Scientist: The target is a DUF1854 domain-containing protein from Pseudomonadota, possibly just one domain of it: MTDWRLRESTQGKLALYKGEELVADRVMPVLAFPFSAPNESISIVDEYSKELAWLDRLDQLDAGSQAVVKDYLAVREFRPTVLRITSVSTYSTPSIWTLETDKGSCKFELPTDESIRRLGGSRLVLTHANGMQFIIEDLLALDARSRQILARFMA

The starting design is a 64-residue minibinder: MKSFEELASALRQKAEEAEERGASEAEIGKARLKRSMALRVIRKGNPEQKEEYYSLAQFFLDNN

Modelled complex:
Amino acid sequence: MTDWRLRESTQGKLALYKGEELVADRVMPVLAFPFSAPNESISIVDEYSKELAWLDRLDQLDAGSQAVVKDYLAVREFRPTVLRITSVSTYSTPSIWTLETDKGSCKFELPTDESIRRLGGSRLVLTHANGMQFIIEDLLALDARSRQILARFMA
Amino acid sequence: MKSFEELASALRQKAEEAEERGASEAEIGKARLKRSMALRVIRKGNPEQKEEYYSLAQFFLDNN
């Protein structure tokens, strides 16, 4: 168990404590593996991206600190859920897709066919050219046009 | 695909170039953080983690 603790700050950032001593009040978690291992290998950095603490695993924190970090990442990890693919610029990569998501309409750049990955069953992750991730919760629940578009890219 | 040692060297160079052009402390810090994480991934990452981190870090280099 680590002596690090995290609490919510009033400025939308986190406060880092060692025991009861405040170390910094404008920190944020940075994940090394946001896809494959989102609960491990986490750096806690200040506003200059200087590492103040390293967490091998999130479960080394007490429950309150874990909740604070998870809540921050959920808000700050911008992972829109795809509701509909309305158009594509071309059926070869790179391709610009227009998406309707639970966070609004946006443009998504698909750099290669390999940027579409299955997570098991009918759940997909689309990785934007900038690294941002979009989630398709259920491929089979999408409208017919969206499914047809995906089929053109997914051999 | 470059080796992780080459990736770490490229990230160090990115931070040095940013510092030389007078970039903000936060911008310089981002490159340094990605390098320090790369060094940890070299030592402790499994193959899937290494592939993921390499892809994310290479994307950073290509766009910064």
């Amino acid at each position: 168990m680590t002596d690090w603790r995290l609490r919510e700050s009033t400025q939308g950032k986190l406060a880092l404590y060692k025991g009861e001593e405040l170390v910094a009040d404008r920190v944020m978690p940075v994940l090394a593996f946001p896809f494959s291992a989102p609960n491990e290998s986490i750096s806690i950095v200040d506003e200059y991206s200087k590492e103040l603490a390293w967490l091998d695993r999130l479960d080394q924190l007490d429950a309150g600190s874990q909740a604070v970090v998870k809540d921050y990442l959920a808000v700050r990890e911008f992972r829109p859920t795809v509701l509909r693919i309305t158009s594509v610029s071309t059926y070869s990569t790179p391709s610009i897709w227009t998406l309707e998501t639970d966070k609004g309409s946006c443009k998504f750049e698909l750099p290669t066919d390999e940027s579409i990955r299955r997570l098991g069953g009918s759940r997909l992750v689309l990785t934007h050219a900038n690294g941002m991730q979009f989630i398709i919760e259920d491929l089979l629940a999408l409208d017919a046009r969206s499914r047809q578009i995906l089929a053109r890219f997914m051999a | 695909m470059k080796s992780f040692e080459e990736l770490a060297s490229a990230l160090r160079q990115k931070a040095e170039e940013a510092e030389e052009r007078g970039a903000s402390e936060a911008e310089i810090g981002k490159a340094r953080l990605k390098r320090s994480m790369a060094l940890r991934v070299i030592r402790k990452g499994n193959p899937e983690q290494k592939e993921e981190y390499y892809s994310l870090a290479q994307f950073f280099l290509d766009n910064n």

Where do they meet?

Colleague: The binder's second helix lies against target strand residues Val30, Val45 and Trp54, while its third meets the target loop from Ala32 to Ser36. These complexes are models, and every outcome is a prediction drawn from them rather than a measurement.

Scientist: Each candidate makes replacements in the baseline, the best binder so far. Would glutamate 48 to proline make it better?

Colleague: Probably not; it looks far worse. Binder Glu48 rests against target Ser36, and with proline no reliable pose emerges. Proline lacks a backbone amide hydrogen and may disturb the third helix.

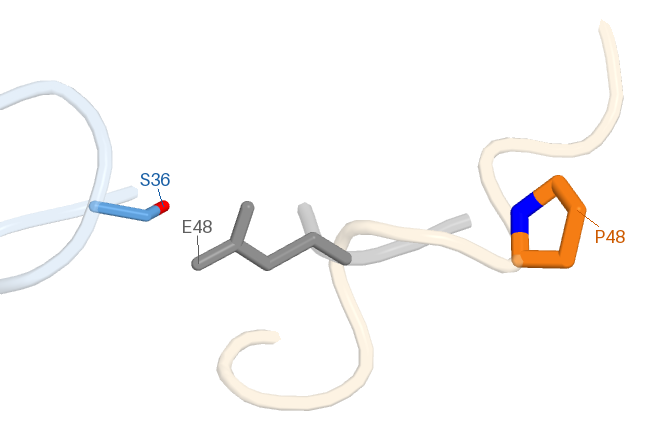
Glutamate 48 to proline, overlaid on the earlier pose near target Ser36, with the old side chain gray, the new orange and target residues blue. Only one of the repeated predictions is pictured each time, with dashes for its possible hydrogen bonds; the text follows the consensus of the predictions, so the two can differ.

Scientist: With arginine 40 to valine, glutamate 52 to tryptophan and phenylalanine 59 to tyrosine, does the candidate retain, exceed or fall short of the baseline's binding?

Colleague: It is predicted to fall far short, with no dependable placement. Binder Arg40 forms a salt bridge with target Glu51, and binder Glu52 hydrogen-bonds to target Ser36 and the backbone of Phe35 and Ser36. Valine and tryptophan cannot reproduce that chemistry, though the blame can't be divided among the replacements.

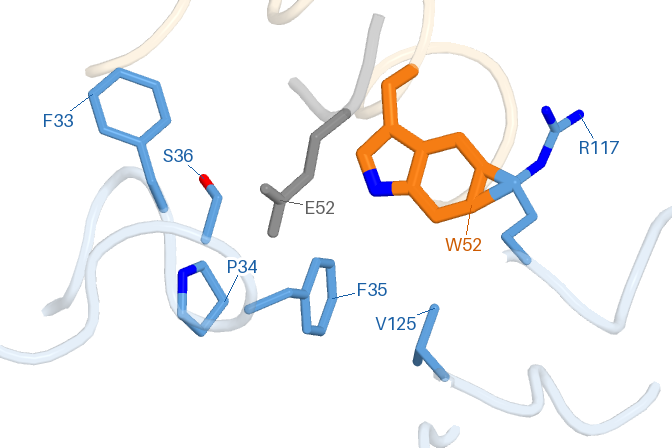
Glutamate 52 to tryptophan, with target Phe33, Pro34, Phe35 and Ser36.

Scientist: Are leucine 33 to phenylalanine, arginine 40 to isoleucine and valine 41 to leucine an improvement or a regression?

Colleague: A large predicted regression, and the pose is uncertain. Isoleucine cannot make the salt bridge. Binder Leu33 sits on target Val30 and Val45, and binder Val41 on target Phe33, so larger side chains might also crowd those spots.

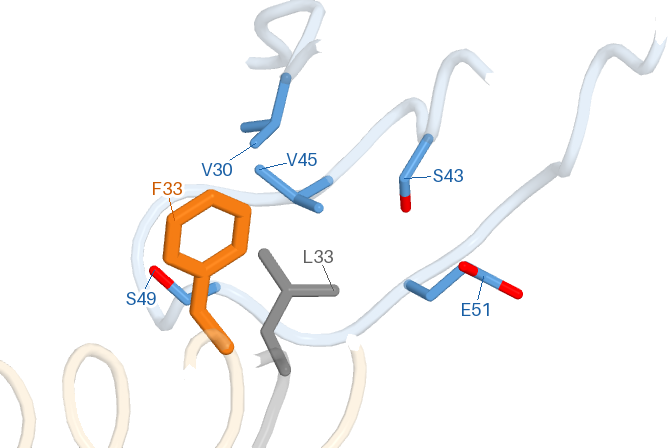
Leucine 33 to phenylalanine, overlaid on the earlier pose near target Val30, Ser43 and Val45.

Scientist: Are glutamate 48 to tyrosine, glutamate 51 to aspartate and glutamate 52 to lysine harmful or helpful?

Colleague: Very harmful, by prediction; the binder finds no convincing position. Its Glu51 has no stable contact to lose. Lysine 52 is a likelier culprit, since it cannot accept hydrogen bonds from the target loop as glutamate does.

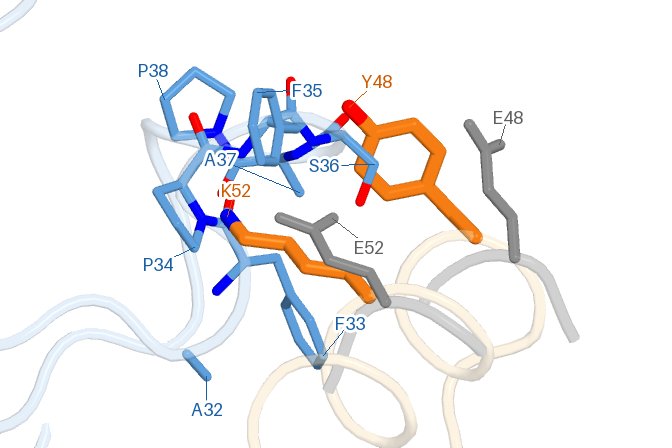
Glutamate 52 to lysine and glutamate 48 to tyrosine, overlaid on the earlier pose along target Ala32 to Pro38.

Scientist: Would glutamate 25 to valine, alanine 26 to valine and glutamate 52 to glutamine improve the binder?

Colleague: Probably not; it looks worse, and it docks differently. Binder position 25 moves from target Tyr48 to Gly131, position 26 has no lasting contact, and position 52 leaves the loop for target Leu119. Similar shape may not be enough at 52.

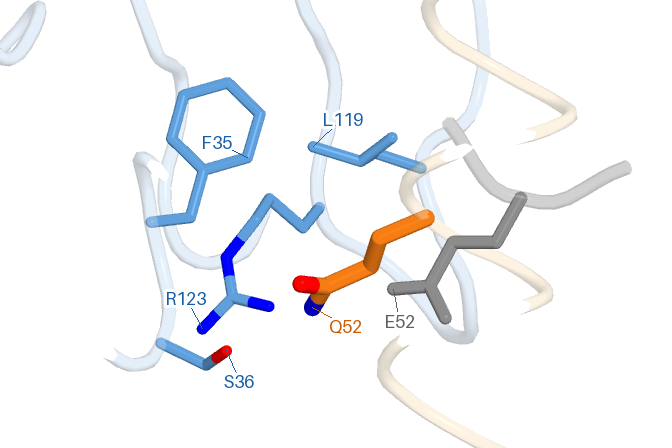
Glutamate 52 to glutamine, with the old binder overlaid on the new pose, and target Phe35, Ser36, Leu119 and Arg123.

Scientist: How do glutamate 25 to arginine, leucine 33 to histidine and serine 55 to asparagine measure up to the baseline?

Colleague: They exceed it in predicted binding and become the new baseline. Binder His33 keeps leucine's contacts with target Val30 and Val45 and adds a hydrogen bond to Ser43, plausibly suiting a partly polar patch. Binder Arg25 still lies on target Tyr48, and position 55 remains unengaged. The gain belongs to the set, and comes despite binder Met37 losing target Val30 and binder Gln49 losing its hydrogen bond to target Glu40.

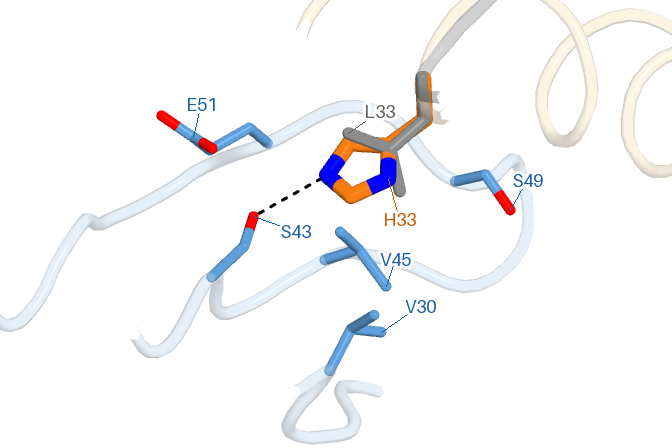
Leucine 33 to histidine, with the old binder overlaid on the new pose, and target Val30, Ser43 and Val45.

Scientist: In terms of binding, is leucine 56 to isoleucine a step forward or back?

Colleague: A predicted step forward, and it carries into the baseline. Both side chains touch target Pro34 and Phe35, so the contacts don't explain it. Isoleucine's branching may fit that nonpolar surface better.

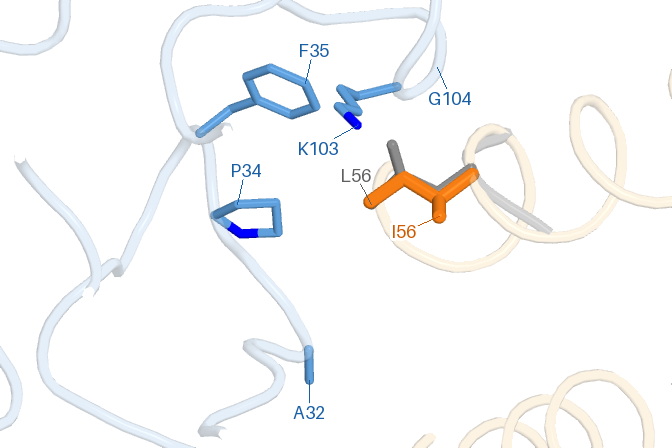
Leucine 56 to isoleucine, with the old binder overlaid on the new pose, and target Pro34 and Phe35.

Scientist: Does tyrosine 53 to leucine help or harm the complex?

Colleague: It is predicted to do great harm. Binder Tyr53 lies against target Ala32, whereas leucine touches target Phe33 instead. As the only replacement, it suggests that the ring's reach or flat shape matters beyond hydrophobicity.

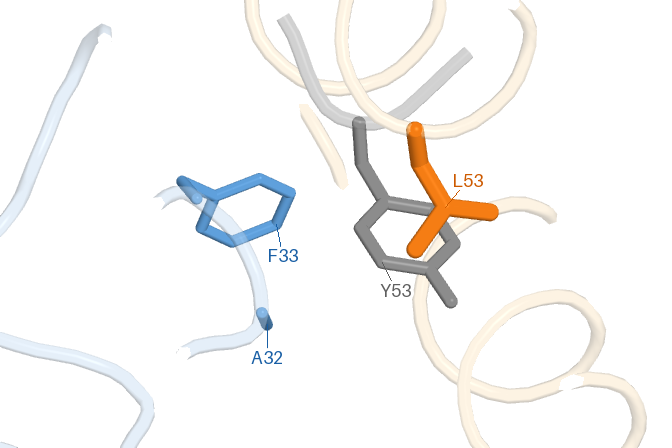
Tyrosine 53 to leucine, with target Ala32 and Phe33.

Scientist: Would glutamate 27 to arginine, lysine 44 to serine and glycine 45 to alanine make it better?

Colleague: Probably not; it looks unchanged, so the baseline stays. Binder positions 27 and 44 stay clear of the target. Binder Ala45 and Tyr53 both gain contact with target Phe33, without evident benefit.

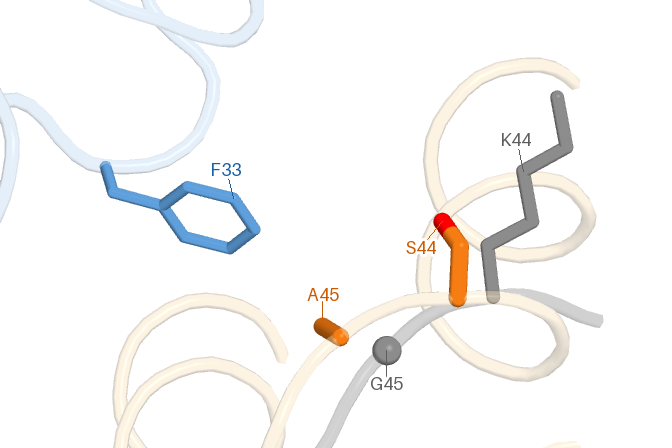
Glycine 45 to alanine and lysine 44 to serine, with target Phe33.

Scientist: Do alanine 26 to leucine, glutamine 49 to glutamate and glutamate 52 to methionine retain the baseline's binding, exceed it or fall short?

Colleague: They fall far short in the prediction. Binder Leu26 reaches target Tyr48, and binder Glu49 takes over the loop hydrogen bonds that Met52 cannot make. But the pose shifts, and binder Met37, Val41 and Tyr53 lose target Trp54, Phe33 and Ala32, respectively. Moving the carboxylate one helical turn may pull the binder out of register.

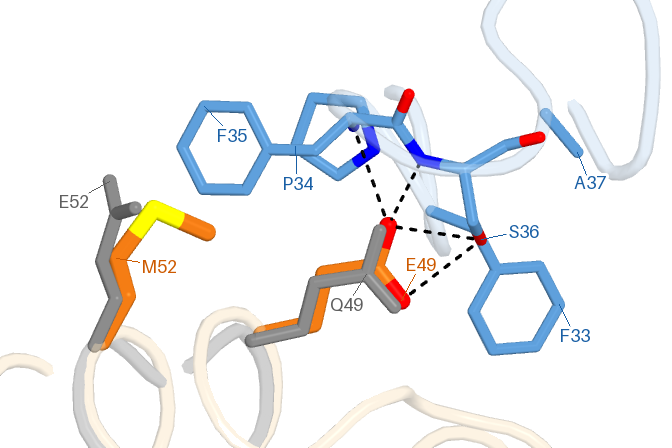
Glutamine 49 to glutamate and glutamate 52 to methionine, with the old binder overlaid on the new pose, and target Phe33 to Ala37.

Scientist: Improvement or regression for phenylalanine 4 to methionine, lysine 30 to glutamate and alanine 57 to glycine?

Colleague: A predicted improvement, and all three join the baseline. Binder positions 4 and 57 have no consistent target contact, and position 30 only grazes target Ser49, now with Tyr48 too. Binder Met37 gains contact with target Ser43, but the reason for the improvement is unclear.

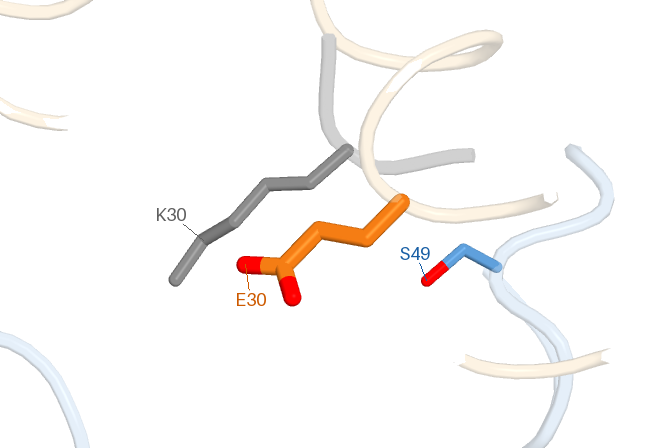
Lysine 30 to glutamate, with target Ser49.

Scientist: Are histidine 33 to isoleucine, glutamine 49 to methionine and asparagine 55 to glutamine helpful or harmful?

Colleague: Severely harmful in the models, with no trustworthy pose. Isoleucine cannot supply histidine's hydrogen bond to target Ser43. Yet the starting leucine docks without it, so isoleucine's shape, or replacing binder Gln49 beside target Phe33, may contribute.

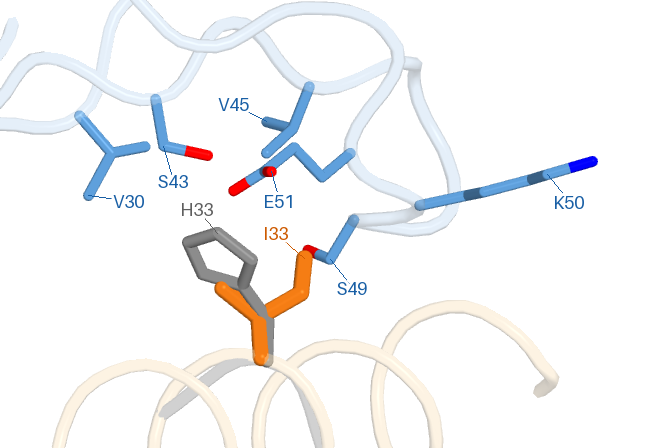
Histidine 33 to isoleucine, overlaid on the earlier pose near target Val30, Ser43 and Val45.

Scientist: Would glycine 29 to asparagine, glutamine 49 to valine and phenylalanine 59 to lysine give a better binder?

Colleague: Probably not; it looks much worse. Where glycine only brushed the target, binder Asn29 hydrogen-bonds to the Tyr48 backbone and touches Ser49. Binder Val49 still meets target Phe33, but Lys59 loses phenylalanine's contact with target Asp102 despite its complementary charge. A new hydrogen bond doesn't guarantee a gain.

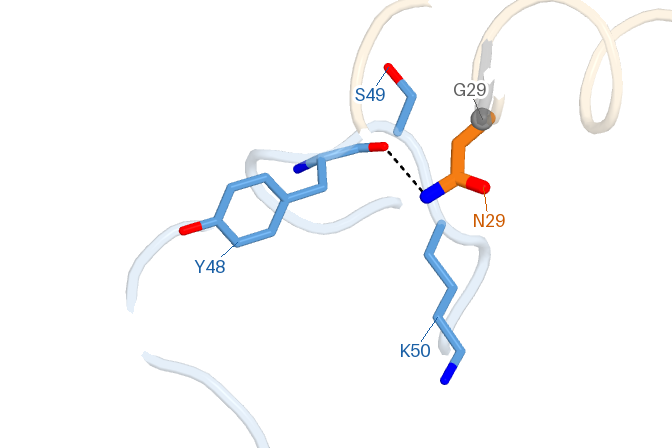
Glycine 29 to asparagine, with the old binder overlaid on the new pose, and target Tyr48, Ser49 and Lys50.

Scientist: Where do serine 3 to aspartate, glutamate 20 to arginine and phenylalanine 60 to tyrosine leave binding?

Colleague: They are predicted to retain it, and aren't carried forward. None steadily touches the target. Binder Glu51 gains a salt bridge with target Lys107, and binder Asn55 settles against target Ser105, with no net advantage.

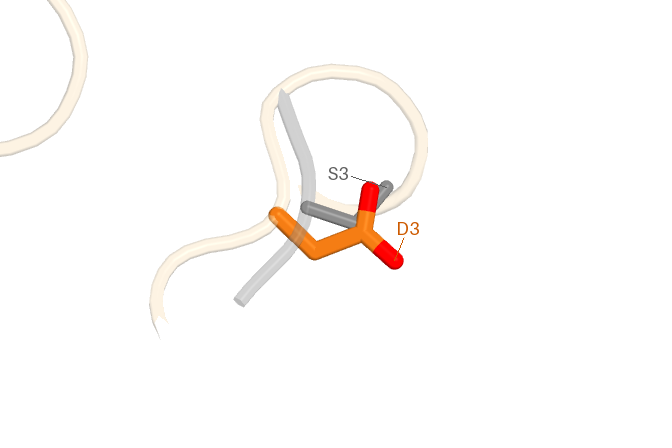
Serine 3 to aspartate, with the old binder overlaid on the new pose and no target residue close enough to draw.

Scientist: Are methionine 37 to glutamine, glutamine 49 to tryptophan and isoleucine 56 to threonine an advance or a setback?

Colleague: A major predicted setback, leaving the placement in doubt. Binder Met37 nestles against target Ala32, Ser43 and Trp54, and binder Ile56 against target Pro34. Polar replacements probably suit these largely nonpolar spots poorly, and tryptophan may crowd target Phe33.

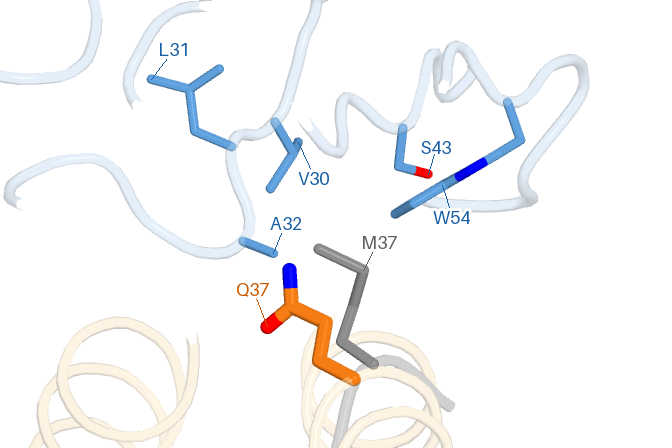
Methionine 37 to glutamine, overlaid on the earlier pose near target Ala32, Ser43 and Trp54.

Scientist: Do glutamate 30 to proline, glutamate 52 to serine and phenylalanine 59 to alanine harm or help?

Colleague: The predicted harm is large. Binder Ser52, likely too short, loses the loop hydrogen bonds and merely skims target Phe33. Binder Val41 and Ile56 lose target Phe33 and Pro34, though Ala59 still touches target Asp102. Binder Pro30 meets target Ser49 but may strain its own helix.

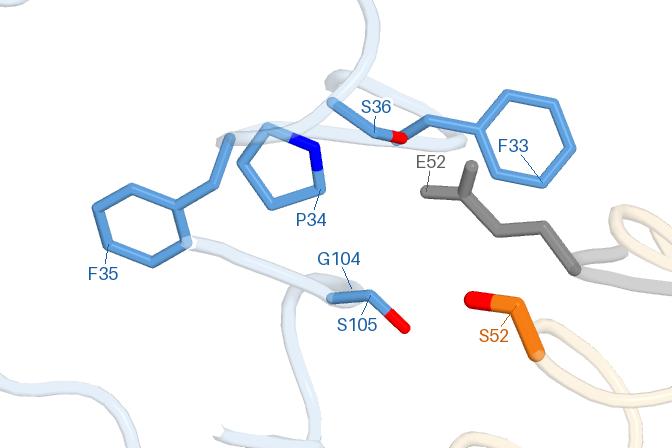
Glutamate 52 to serine, with target Phe33, Pro34, Phe35 and Ser36.

Scientist: Would arginine 40 to leucine, glutamate 52 to valine and tyrosine 53 to tryptophan improve things?

Colleague: Probably not; it looks far worse, with no clear docking position. Leucine and valine can form neither the salt bridge to target Glu51 nor the loop hydrogen bonds, so tryptophan's own effect is unknown.

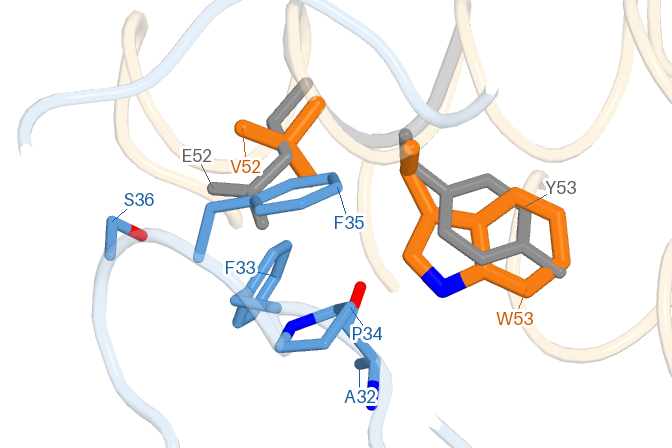
Glutamate 52 to valine and tyrosine 53 to tryptophan, overlaid on the earlier pose along target Ala32 to Ser36.

Scientist: Does alanine 8 to isoleucine match, exceed or fall short of the baseline?

Colleague: It matches it in predicted binding, so alanine stays. This position in the binder's first helix makes no regular target contact with either side chain.

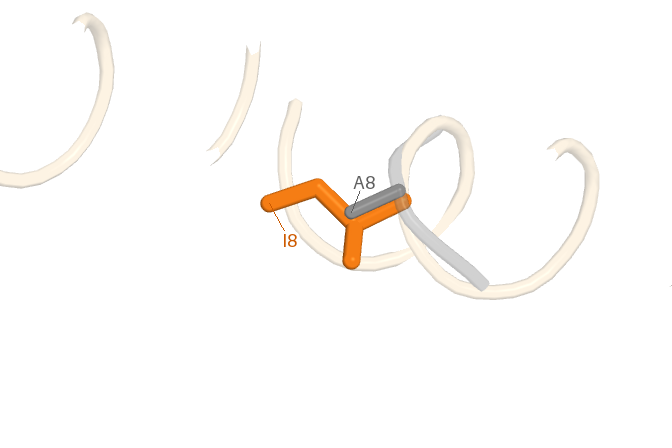
Alanine 8 to isoleucine, with the old binder overlaid on the new pose and no target residue near enough to show.

Scientist: Are alanine 26 to leucine, arginine 40 to lysine and glutamate 52 to glutamine an improvement or a regression?

Colleague: A large predicted regression, with a shifted pose. Binder Lys40 preserves the salt bridge to target Glu51 and the contact with Trp54, and binder Leu26 reaches target Tyr48. Binder Gln52 still hydrogen-bonds to target Ser36, but loses the backbone bonds and its contacts with Phe33 and Phe35. That suggests the charged carboxylate matters, although this replacement isn't isolated.

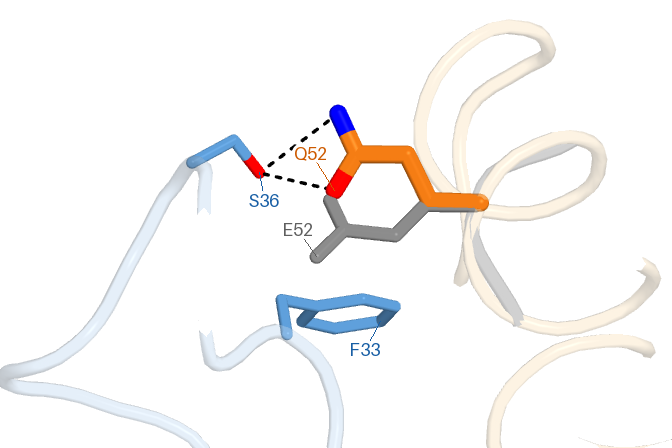
Glutamate 52 to glutamine, with the old binder overlaid on the new pose, and target Phe33 and Ser36.

Scientist: Which design is best overall?

Colleague: The one carrying Met4, Arg25, Glu30, His33, Asn55, Ile56 and Gly57. It is predicted to bind far better than the start, with a confidently modelled interface: MKSMEELASALRQKAEEAEERGASRAEIGEARHKRSMALRVIRKGNPEQKEEYYNIGQFFLDNN

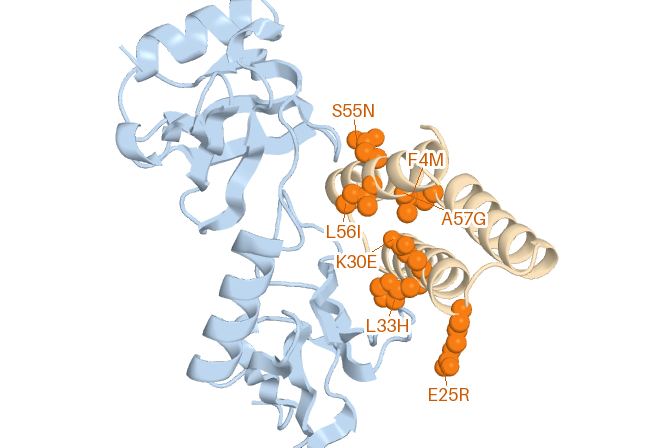
The final complex, with the target pale blue, the binder pale orange and side chains that differ from the start as orange spheres.

Scientist: So what does this target want from a binder?

Colleague: The predictions favor glutamate at binder position 52, hydrogen-bonding to the target's Phe35 and Ser36 loop, and a positive side chain at 40, paired with target Glu51. Every candidate replacing either fares worse, though always alongside other changes. Single replacements support tyrosine at 53 against target Ala32, and isoleucine at 56 against target Pro34.

The favored design also has histidine at 33, touching target Val30 and Val45 while bonding to Ser43, and methionine at 37 against target Trp54. Binder Val41 and Gln49 flank target Phe33, while binder Arg25 and Phe59 meet target Tyr48 and Asp102. The predictions argue against proline in the contacting helices, polar replacements at 37 and 56, and new contacts gained at the expense of the loop hydrogen bonds or the established pose.